# Mutating a minibinder against a CopG family protein

The target was the CopG family ribbon-helix-helix protein from Brevundimonas sp. SPF441.

Target sequence: MSDKTHANVAARLPQSVIAGLKAEREALGLRSVSAVVERRLQRCVANGFAAGISRQPLSGSRVDLAFKRHFVDALKEIAKDQQADLGSLIYSATADLRAPSRLEGVSTRSHLSADLSGARAA

Starting binder sequence: HDYEFVEWLFERARKVGISPEEYPILFNAIEKLIKEGESLSEIIKEMKIVFKKLGMEYSDQDMKSIVLMFYLFAKDYLEENQ

Backbone model:
């Protein structure tokens, strides 16, 4: 029985991608590979999957990931629009093995989030 | 909360042409629909109508991208504060 706040999804990923994700988890200090993949997917959602969507390789190893349920719901809408499956969205977000986001996060201004979160309800 | 996501949301909204004065309006509309129990599919449909009424006719892809990003932020916010 699944957790109400999280849903499980699967993708087939090459071993080189899986190894890269584990290394990225360690480098970023994240608690799980799912967290690494979620960060990468969030960037793709933000840029509209501008680099395109590649089909997950059938020869890849199955990886089970857990994301917040509302994030999975958003991915399902994207998958429907792009006529793709969730595994291919995951593969497309992870196939570039360059470490993407710790340096990008260093420049993020945290005060923008506070400004949005309610102070501007007027 | 991932503050990188908020920066990406603002950058996407800016590139689409949404002024910063509109951000709280869009957030509040989506937050209200979430609190009323609307599904993501219904929120997308309703926000298309809102954009049309405001004279803000974006491509379907741009509109959905903005709605999805505000939805994700609002859902995270509400779940963390319940």
């Amino acid at each position: 029985m699944s957790d109400k706040t999280h849903a499980n999804v699967a993708a087939r990923l090459p071993q080189s991608v899986i190894a890269g994700l584990k290394a990225e988890r360690e480098a970023l200090g994240l608690r799980s590979v799912s967290a690494v993949v979620e960060r990468r997917l969030q960037r793709c959602v933000a840029n509209g999957f501008a680099a395109g969507i590649s089909r997950q390789p059938l020869s890849g190893s199955r990886v089970d990931l857990a994301f917040k349920r509302h994030f999975v719901d958003a991915l399902k809408e994207i998958a429907k629009d792009q006529q793709a499956d969730l595994g291919s969205l995951i593969y497309s977000a992870t196939a570039d093995l360059r470490a993407p986001s710790r340096l990008e996060g260093v420049s993020t201004r945290s005060h923008l989030s506070a400004d949005l979160s309610g102070a501007r309800a007027a | 909360h991932d503050y990188e996501f908020v920066e990406w949301l603002f950058e996407r909204a800016r590139k689409v042409g949404i002024s910063p004065e509109e951000y709280p309006i869009l957030f509040n509309a989506i937050e209200k629909l979430i609190k009323e129990g609307e599904s993501l599919s219904e929120i997308i449909k309703e926000m298309k109508i809102v954009f049309k009424k405001l004279g803000m006719e974006y491509s379907d892809q741009d509109m959905k991208s903005i709605v999805l990003m505000f939805y994700l932020f609002a859902k995270d916010y509400l779940e963390e504060n319940q």

Every structure and binding outcome described here came from computational prediction, and none was measured.

## Step 1: V6E and F10E

In the binder's first helix, V6 rested against target L112, and F10 against target L112 and L116. The predicted interaction suffered greatly when both became glutamate. The variant could not be placed on the target with confidence, probably because carboxylates make poor partners for leucines, although the two mutations were not tested separately. The starting design remained the incumbent.

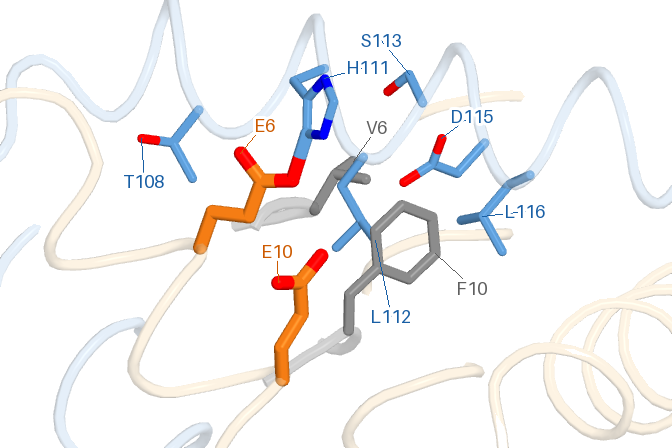
V6E and F10E near target L112 and L116, with old side chains in gray, new ones in orange and target residues in blue. The close-ups each come from a single predicted structure, whose polar contacts are dashed; the discussion ignores those that don't recur across predictions.

## Step 2: D2N and S65T

Binder D2, in the N-terminal loop, only grazed target Q42, as S65 in the fourth helix did target V45. The double variant was predicted to perform better than the incumbent and replaced it. N2 formed a hydrogen bond with Q42, T65 brushed target V45 and A46, and binder E79 gained a salt bridge to target K68. An amide that both donates and accepts hydrogen bonds plausibly suited the glutamine, but either mutation could have supplied the gain.

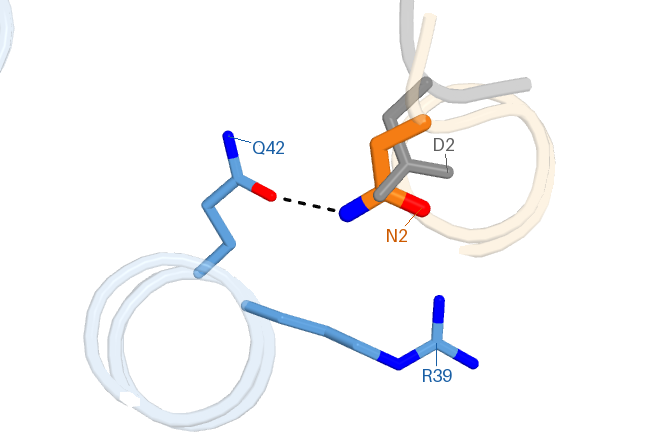
D2N beside target R39 and Q42.

## Step 3: M69E

M69, in the binder's fourth helix, lay against target A46. For predicted binding, M69E was highly detrimental, and it was dropped. No reliable bound arrangement emerged. An alanine side chain offers only a methyl group, so a charge pressed against it would probably lose its water without finding a partner.

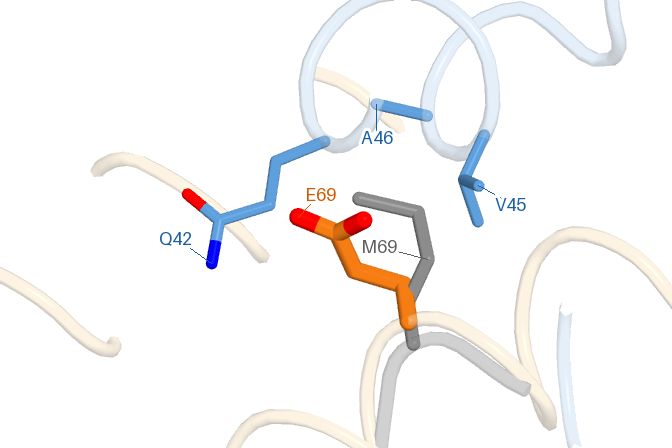
M69E with target Q42, V45 and A46.

## Step 4: Y3I

Y3, in the binder's first helix, had touched target T108 in the starting design but had no consistent contact in the incumbent. Essentially no effect on affinity was expected from Y3I, and the tyrosine stayed. Isoleucine only skimmed target R109 and L112, suggesting that neither side chain contributed much here.

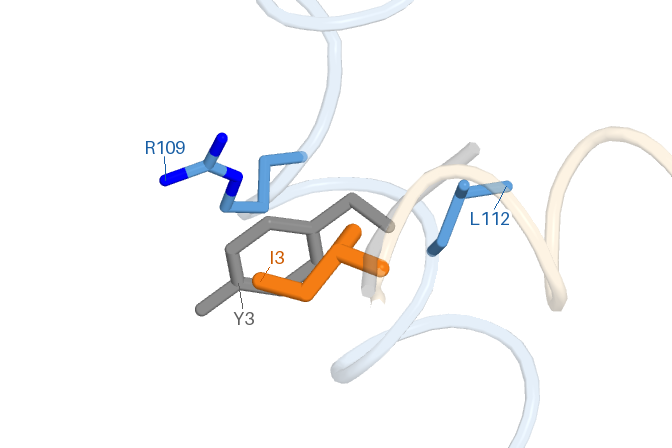
Y3I near target R109 and L112.

## Step 5: L72M

L72, in the binder's fourth helix, sat against target H70, F71 and A74. L72M undermined the modelled interaction and was not kept. Methionine still met F71 and A74 but exchanged H70 for target V45, while binder K64 gained a salt bridge to target E77. The flexible, unbranched chain may have fitted this patch less snugly than a branched one.

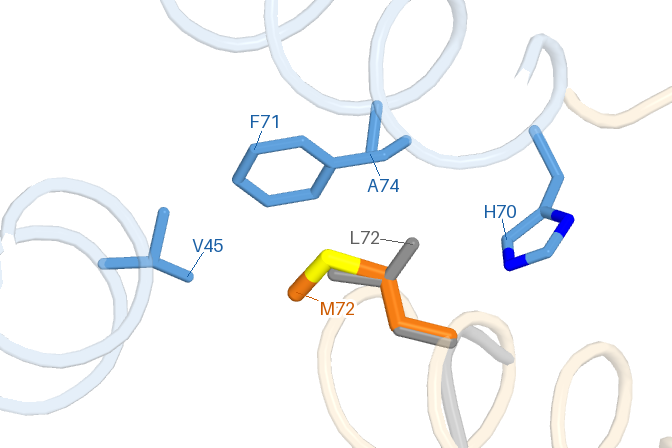
L72M among target V45, H70, F71 and A74.

## Step 6: M69Q

Binder M69, the neighbour of target A46, became glutamine, which is similar in length but polar. The predicted interaction suffered badly, so the incumbent stood. Q69 still reached A46, but the binder shifted: its N2 and F5 lost target Q42, and its E4 lost a salt bridge to target R39. Even an uncharged polar group seemed to suit this spot poorly.

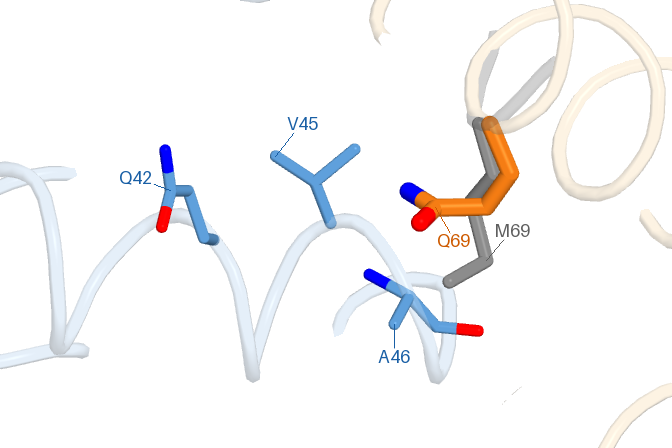
M69Q with target Q42, V45 and A46.

## Step 7: L40Y, T65L and L68M

L40, in the binder's third helix, contacted target D73, A74 and E77. In the fourth helix, T65 lightly touched target V45 and A46, and L68 covered target A74 and I78. The triple variant performed far worse than the incumbent in the prediction and was discarded. It had no dependable placement, and so no contacts to interpret. Larger side chains at positions 40 and 65 may have crowded the interface, but no single mutation could be blamed.

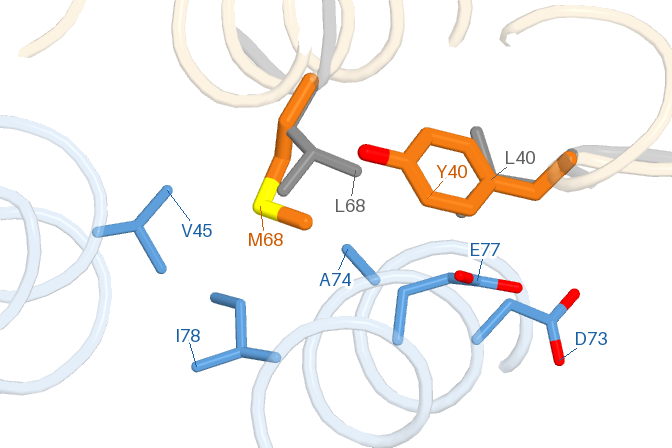
L40Y and L68M with target V45, D73, A74, E77 and I78.

## Step 8: N2D and L40N

Binder N2 was hydrogen-bonded to target Q42, and binder L40 lay across target D73, A74 and E77. For computed binding, N2D with L40N was strongly detrimental, and neither was retained. The complex could not be modelled confidently. Since the starting design had tolerated aspartate at position 2, the loss of nonpolar packing at position 40 was the likelier main cause.

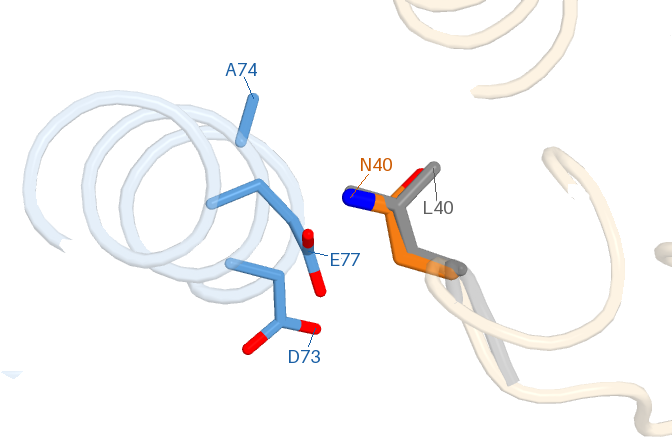
L40N beside target D73, A74 and E77.

## Step 9: L40M and M69K

This step changed binder L40, next to target D73, A74 and E77, together with binder M69, next to target A46. The expected effect on affinity was severely detrimental, leaving the incumbent in place. No trustworthy binding position was found. Lysine facing a methyl group would fit the poor results of other polar residues at position 69, while the effect of L40M alone remained unknown.

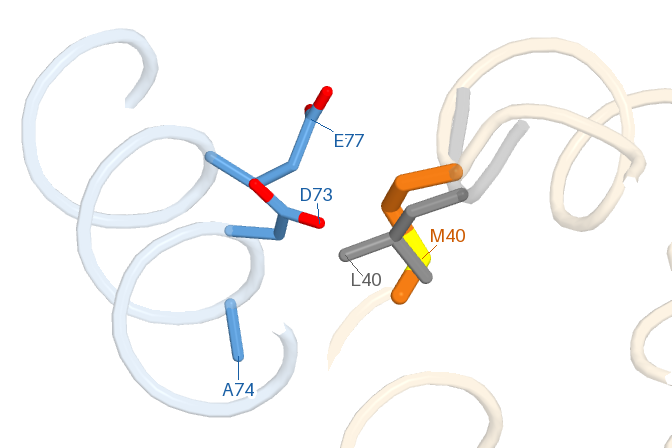
L40M beside target D73, A74 and E77.

## Step 10: E4D

E4, in the binder's first helix, formed a salt bridge with target R39. Shortening it to aspartate left the predicted interaction about undisturbed, and the incumbent kept E4. D4 made the same salt bridge, so the negative charge appeared to matter more than the length of the side chain.

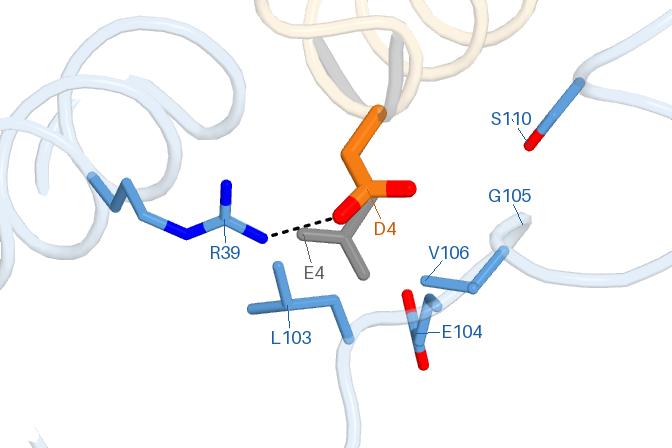
E4D with target R39 and nearby residues including L103, E104 and V106.

## Step 11: W8L

W8, in the binder's first helix, spread over target Q42, R43 and A46. The modelled interaction benefited from W8L, and the variant became the incumbent. Leucine kept the contacts with R43 and A46, and binder E4 gained a salt bridge to R43. Removing the bulky indole may have let that arginine reach the glutamate while preserving some nonpolar packing.

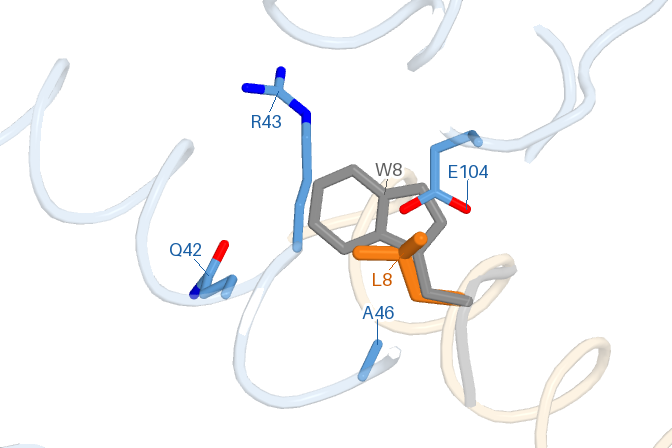
W8L with target Q42, R43, A46 and E104.

## Step 12: R12K, L72I and D76E

R12, in the binder's first helix, made glancing contact with target A46 and N47. In the fourth helix, L72 met target H70, F71 and A74, and D76 was hydrogen-bonded to H70. The variant was predicted to outperform the incumbent, and all three mutations were carried forward.

K12 only grazed A46, and I72 held F71 and A74. E76 both hydrogen-bonded to H70 and lay against it, though close to the like charge of target E38. The binder also moved, bringing its E4, L8 and T65 against target R39, Q42 and A46, respectively. This added packing may have outweighed any repulsion, but the gain could not be assigned to one mutation.

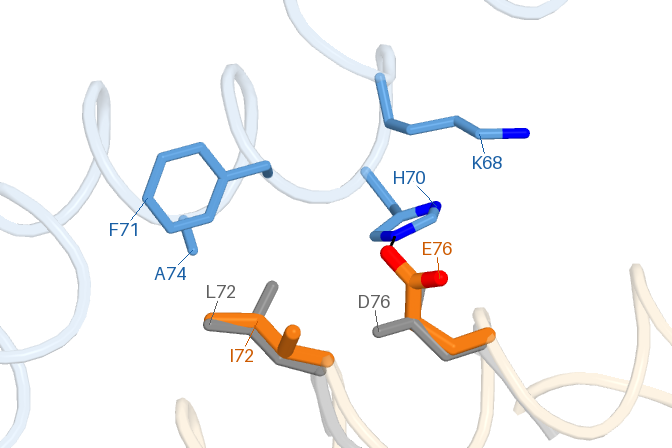
L72I and D76E with target K68, H70, F71 and A74.

## Step 13: L68N

L68, in the binder's fourth helix, now contacted target A74, E77 and I78. For predicted binding, L68N was detrimental, and the leucine stayed. Asparagine reached only A74. Binder Y71 gained packing and a hydrogen bond with target D73, but these apparently did not repay the loss of nonpolar contact around I78.

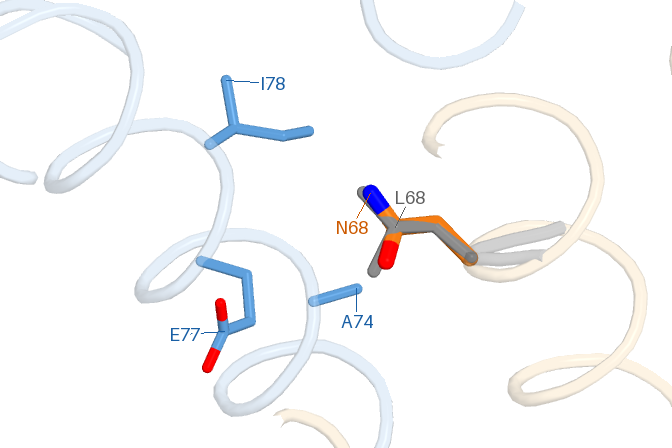
L68N facing target A74, E77 and I78.

## Step 14: Y71F, K75L and E79Y

Along the binder's fourth helix, Y71 and K75 leaned on target H70, while E79 hydrogen-bonded to it and formed a salt bridge with target K68. The expected effect of the three mutations on affinity was highly detrimental, and the incumbent was unchanged.

In a shifted complex, binder F71 met target A74 and E77, and binder L75 met target D73 and A74. Binder Y79 lay against target R69 and H70 and hydrogen-bonded to D73. Binder L40 left D73 and A74 for target I78 and a backbone hydrogen bond to E77, while binder I44 lost E77. Removing the polar groups around H70 together may have let the helix slip into a poorer alignment.

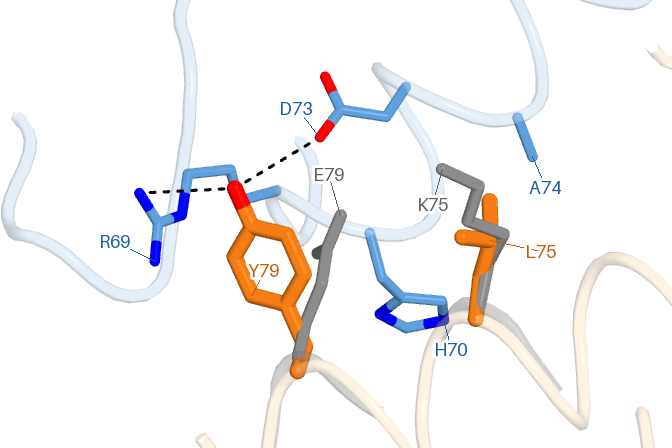
K75L and E79Y with target R69, H70, D73 and A74.

## Step 15: F5L

F5, in the binder's first helix, rested on target Q42. With F5L, the computed interaction was weakened, and the mutation was set aside. Leucine made no lasting contact with the target. The longer, flat phenyl ring probably offered the glutamine a surface that leucine could not.

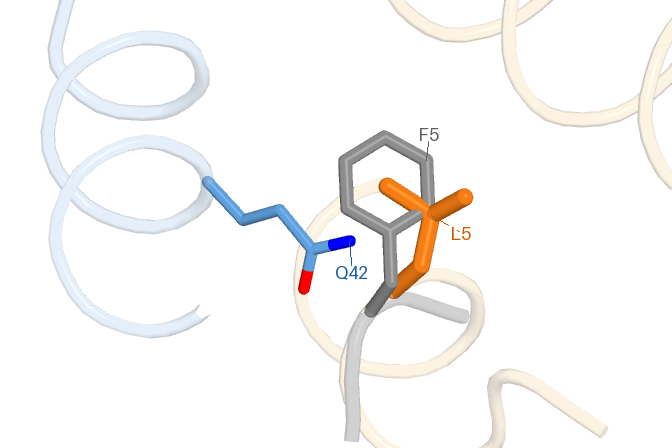
F5L beside target Q42.

## Step 16: L8F and Q61S

Binder L8 lay against target Q42 and R43, and Q61, in the binder's fourth helix, just reached target G48. The predicted interaction suffered heavily with L8F and Q61S, and neither was adopted. F8 kept both contacts and S61 had no stable partner, while the binder shifted and its E4 lost the salt bridge to R43. That bridge had also been absent with tryptophan at position 8, so a ring there may obstruct it, though a contribution from Q61S could not be excluded.

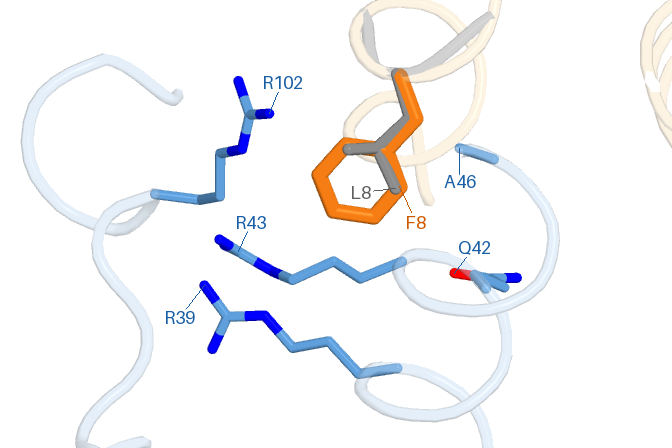
L8F with target R39, Q42, R43, A46 and R102.

## Step 17: M69I

Binder M69, still against target A46, became isoleucine, which is also nonpolar but branches close to the backbone. The variant was predicted to perform far worse than the incumbent and was rejected. I69 had no consistent target contact, and the binder moved, losing the packing of its E4, L8 and T65 on target R39, Q42 and A46. Taken with the earlier mutations here, this suggested a need for methionine's reach and flexibility as well as its nonpolar character.

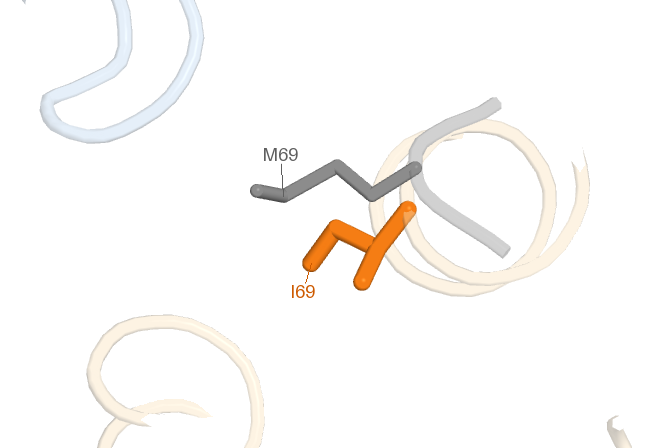
M69I on the binder.

## The final design and what the target wants

The best design was the incumbent from step 12, carrying D2N, W8L, R12K, S65T, L72I and D76E. It was predicted to bind far better than the starting design, and its interface was modelled with confidence.

Final binder sequence: HNYEFVELLFEKARKVGISPEEYPILFNAIEKLIKEGESLSEIIKEMKIVFKKLGMEYSDQDMKTIVLMFYIFAKEYLEENQ

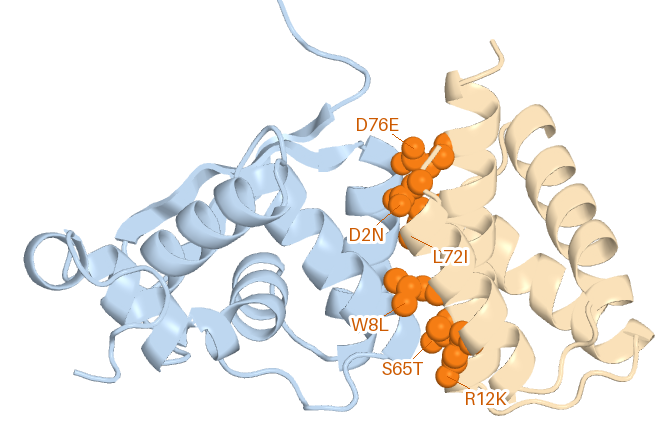
The whole final complex, with the target in pale blue, the binder in pale orange and the side chains that differ from the start as orange spheres.

The predictions favored a nonpolar centre with closely matched shapes. Binder position 69 needed a long, unbranched, nonpolar side chain against target A46, and glutamate, glutamine and isoleucine each fell far short of methionine. Leucines were favored at binder positions 40 and 68, along the target helix from D73 to I78. At binder position 72, branched leucine or isoleucine suited target F71 and A74.

Near the binder's N-terminus, the predictions favored an acidic residue at position 4 for target R39 and R43, phenylalanine at 5 for target Q42, and a compact leucine at 8. Binder N2 added a hydrogen bond to Q42, while position 3 accepted either tyrosine or isoleucine. At the other end, the favored design surrounded target H70 with binder Y71, K75, E76 and E79, the last also pairing with target K68. Binder S41 and I44 met target E77, and binder K64 paired with target D81, though these positions were never varied.

The predictions argued against polar or charged residues at binder positions 68 and 69, and against methionine at 72. On the weaker evidence of combined mutations, they also disfavored asparagine at 40, phenylalanine at 8, paired glutamates at 6 and 10, added bulk at 40 and 65, and making the residues around target H70 more hydrophobic all at once.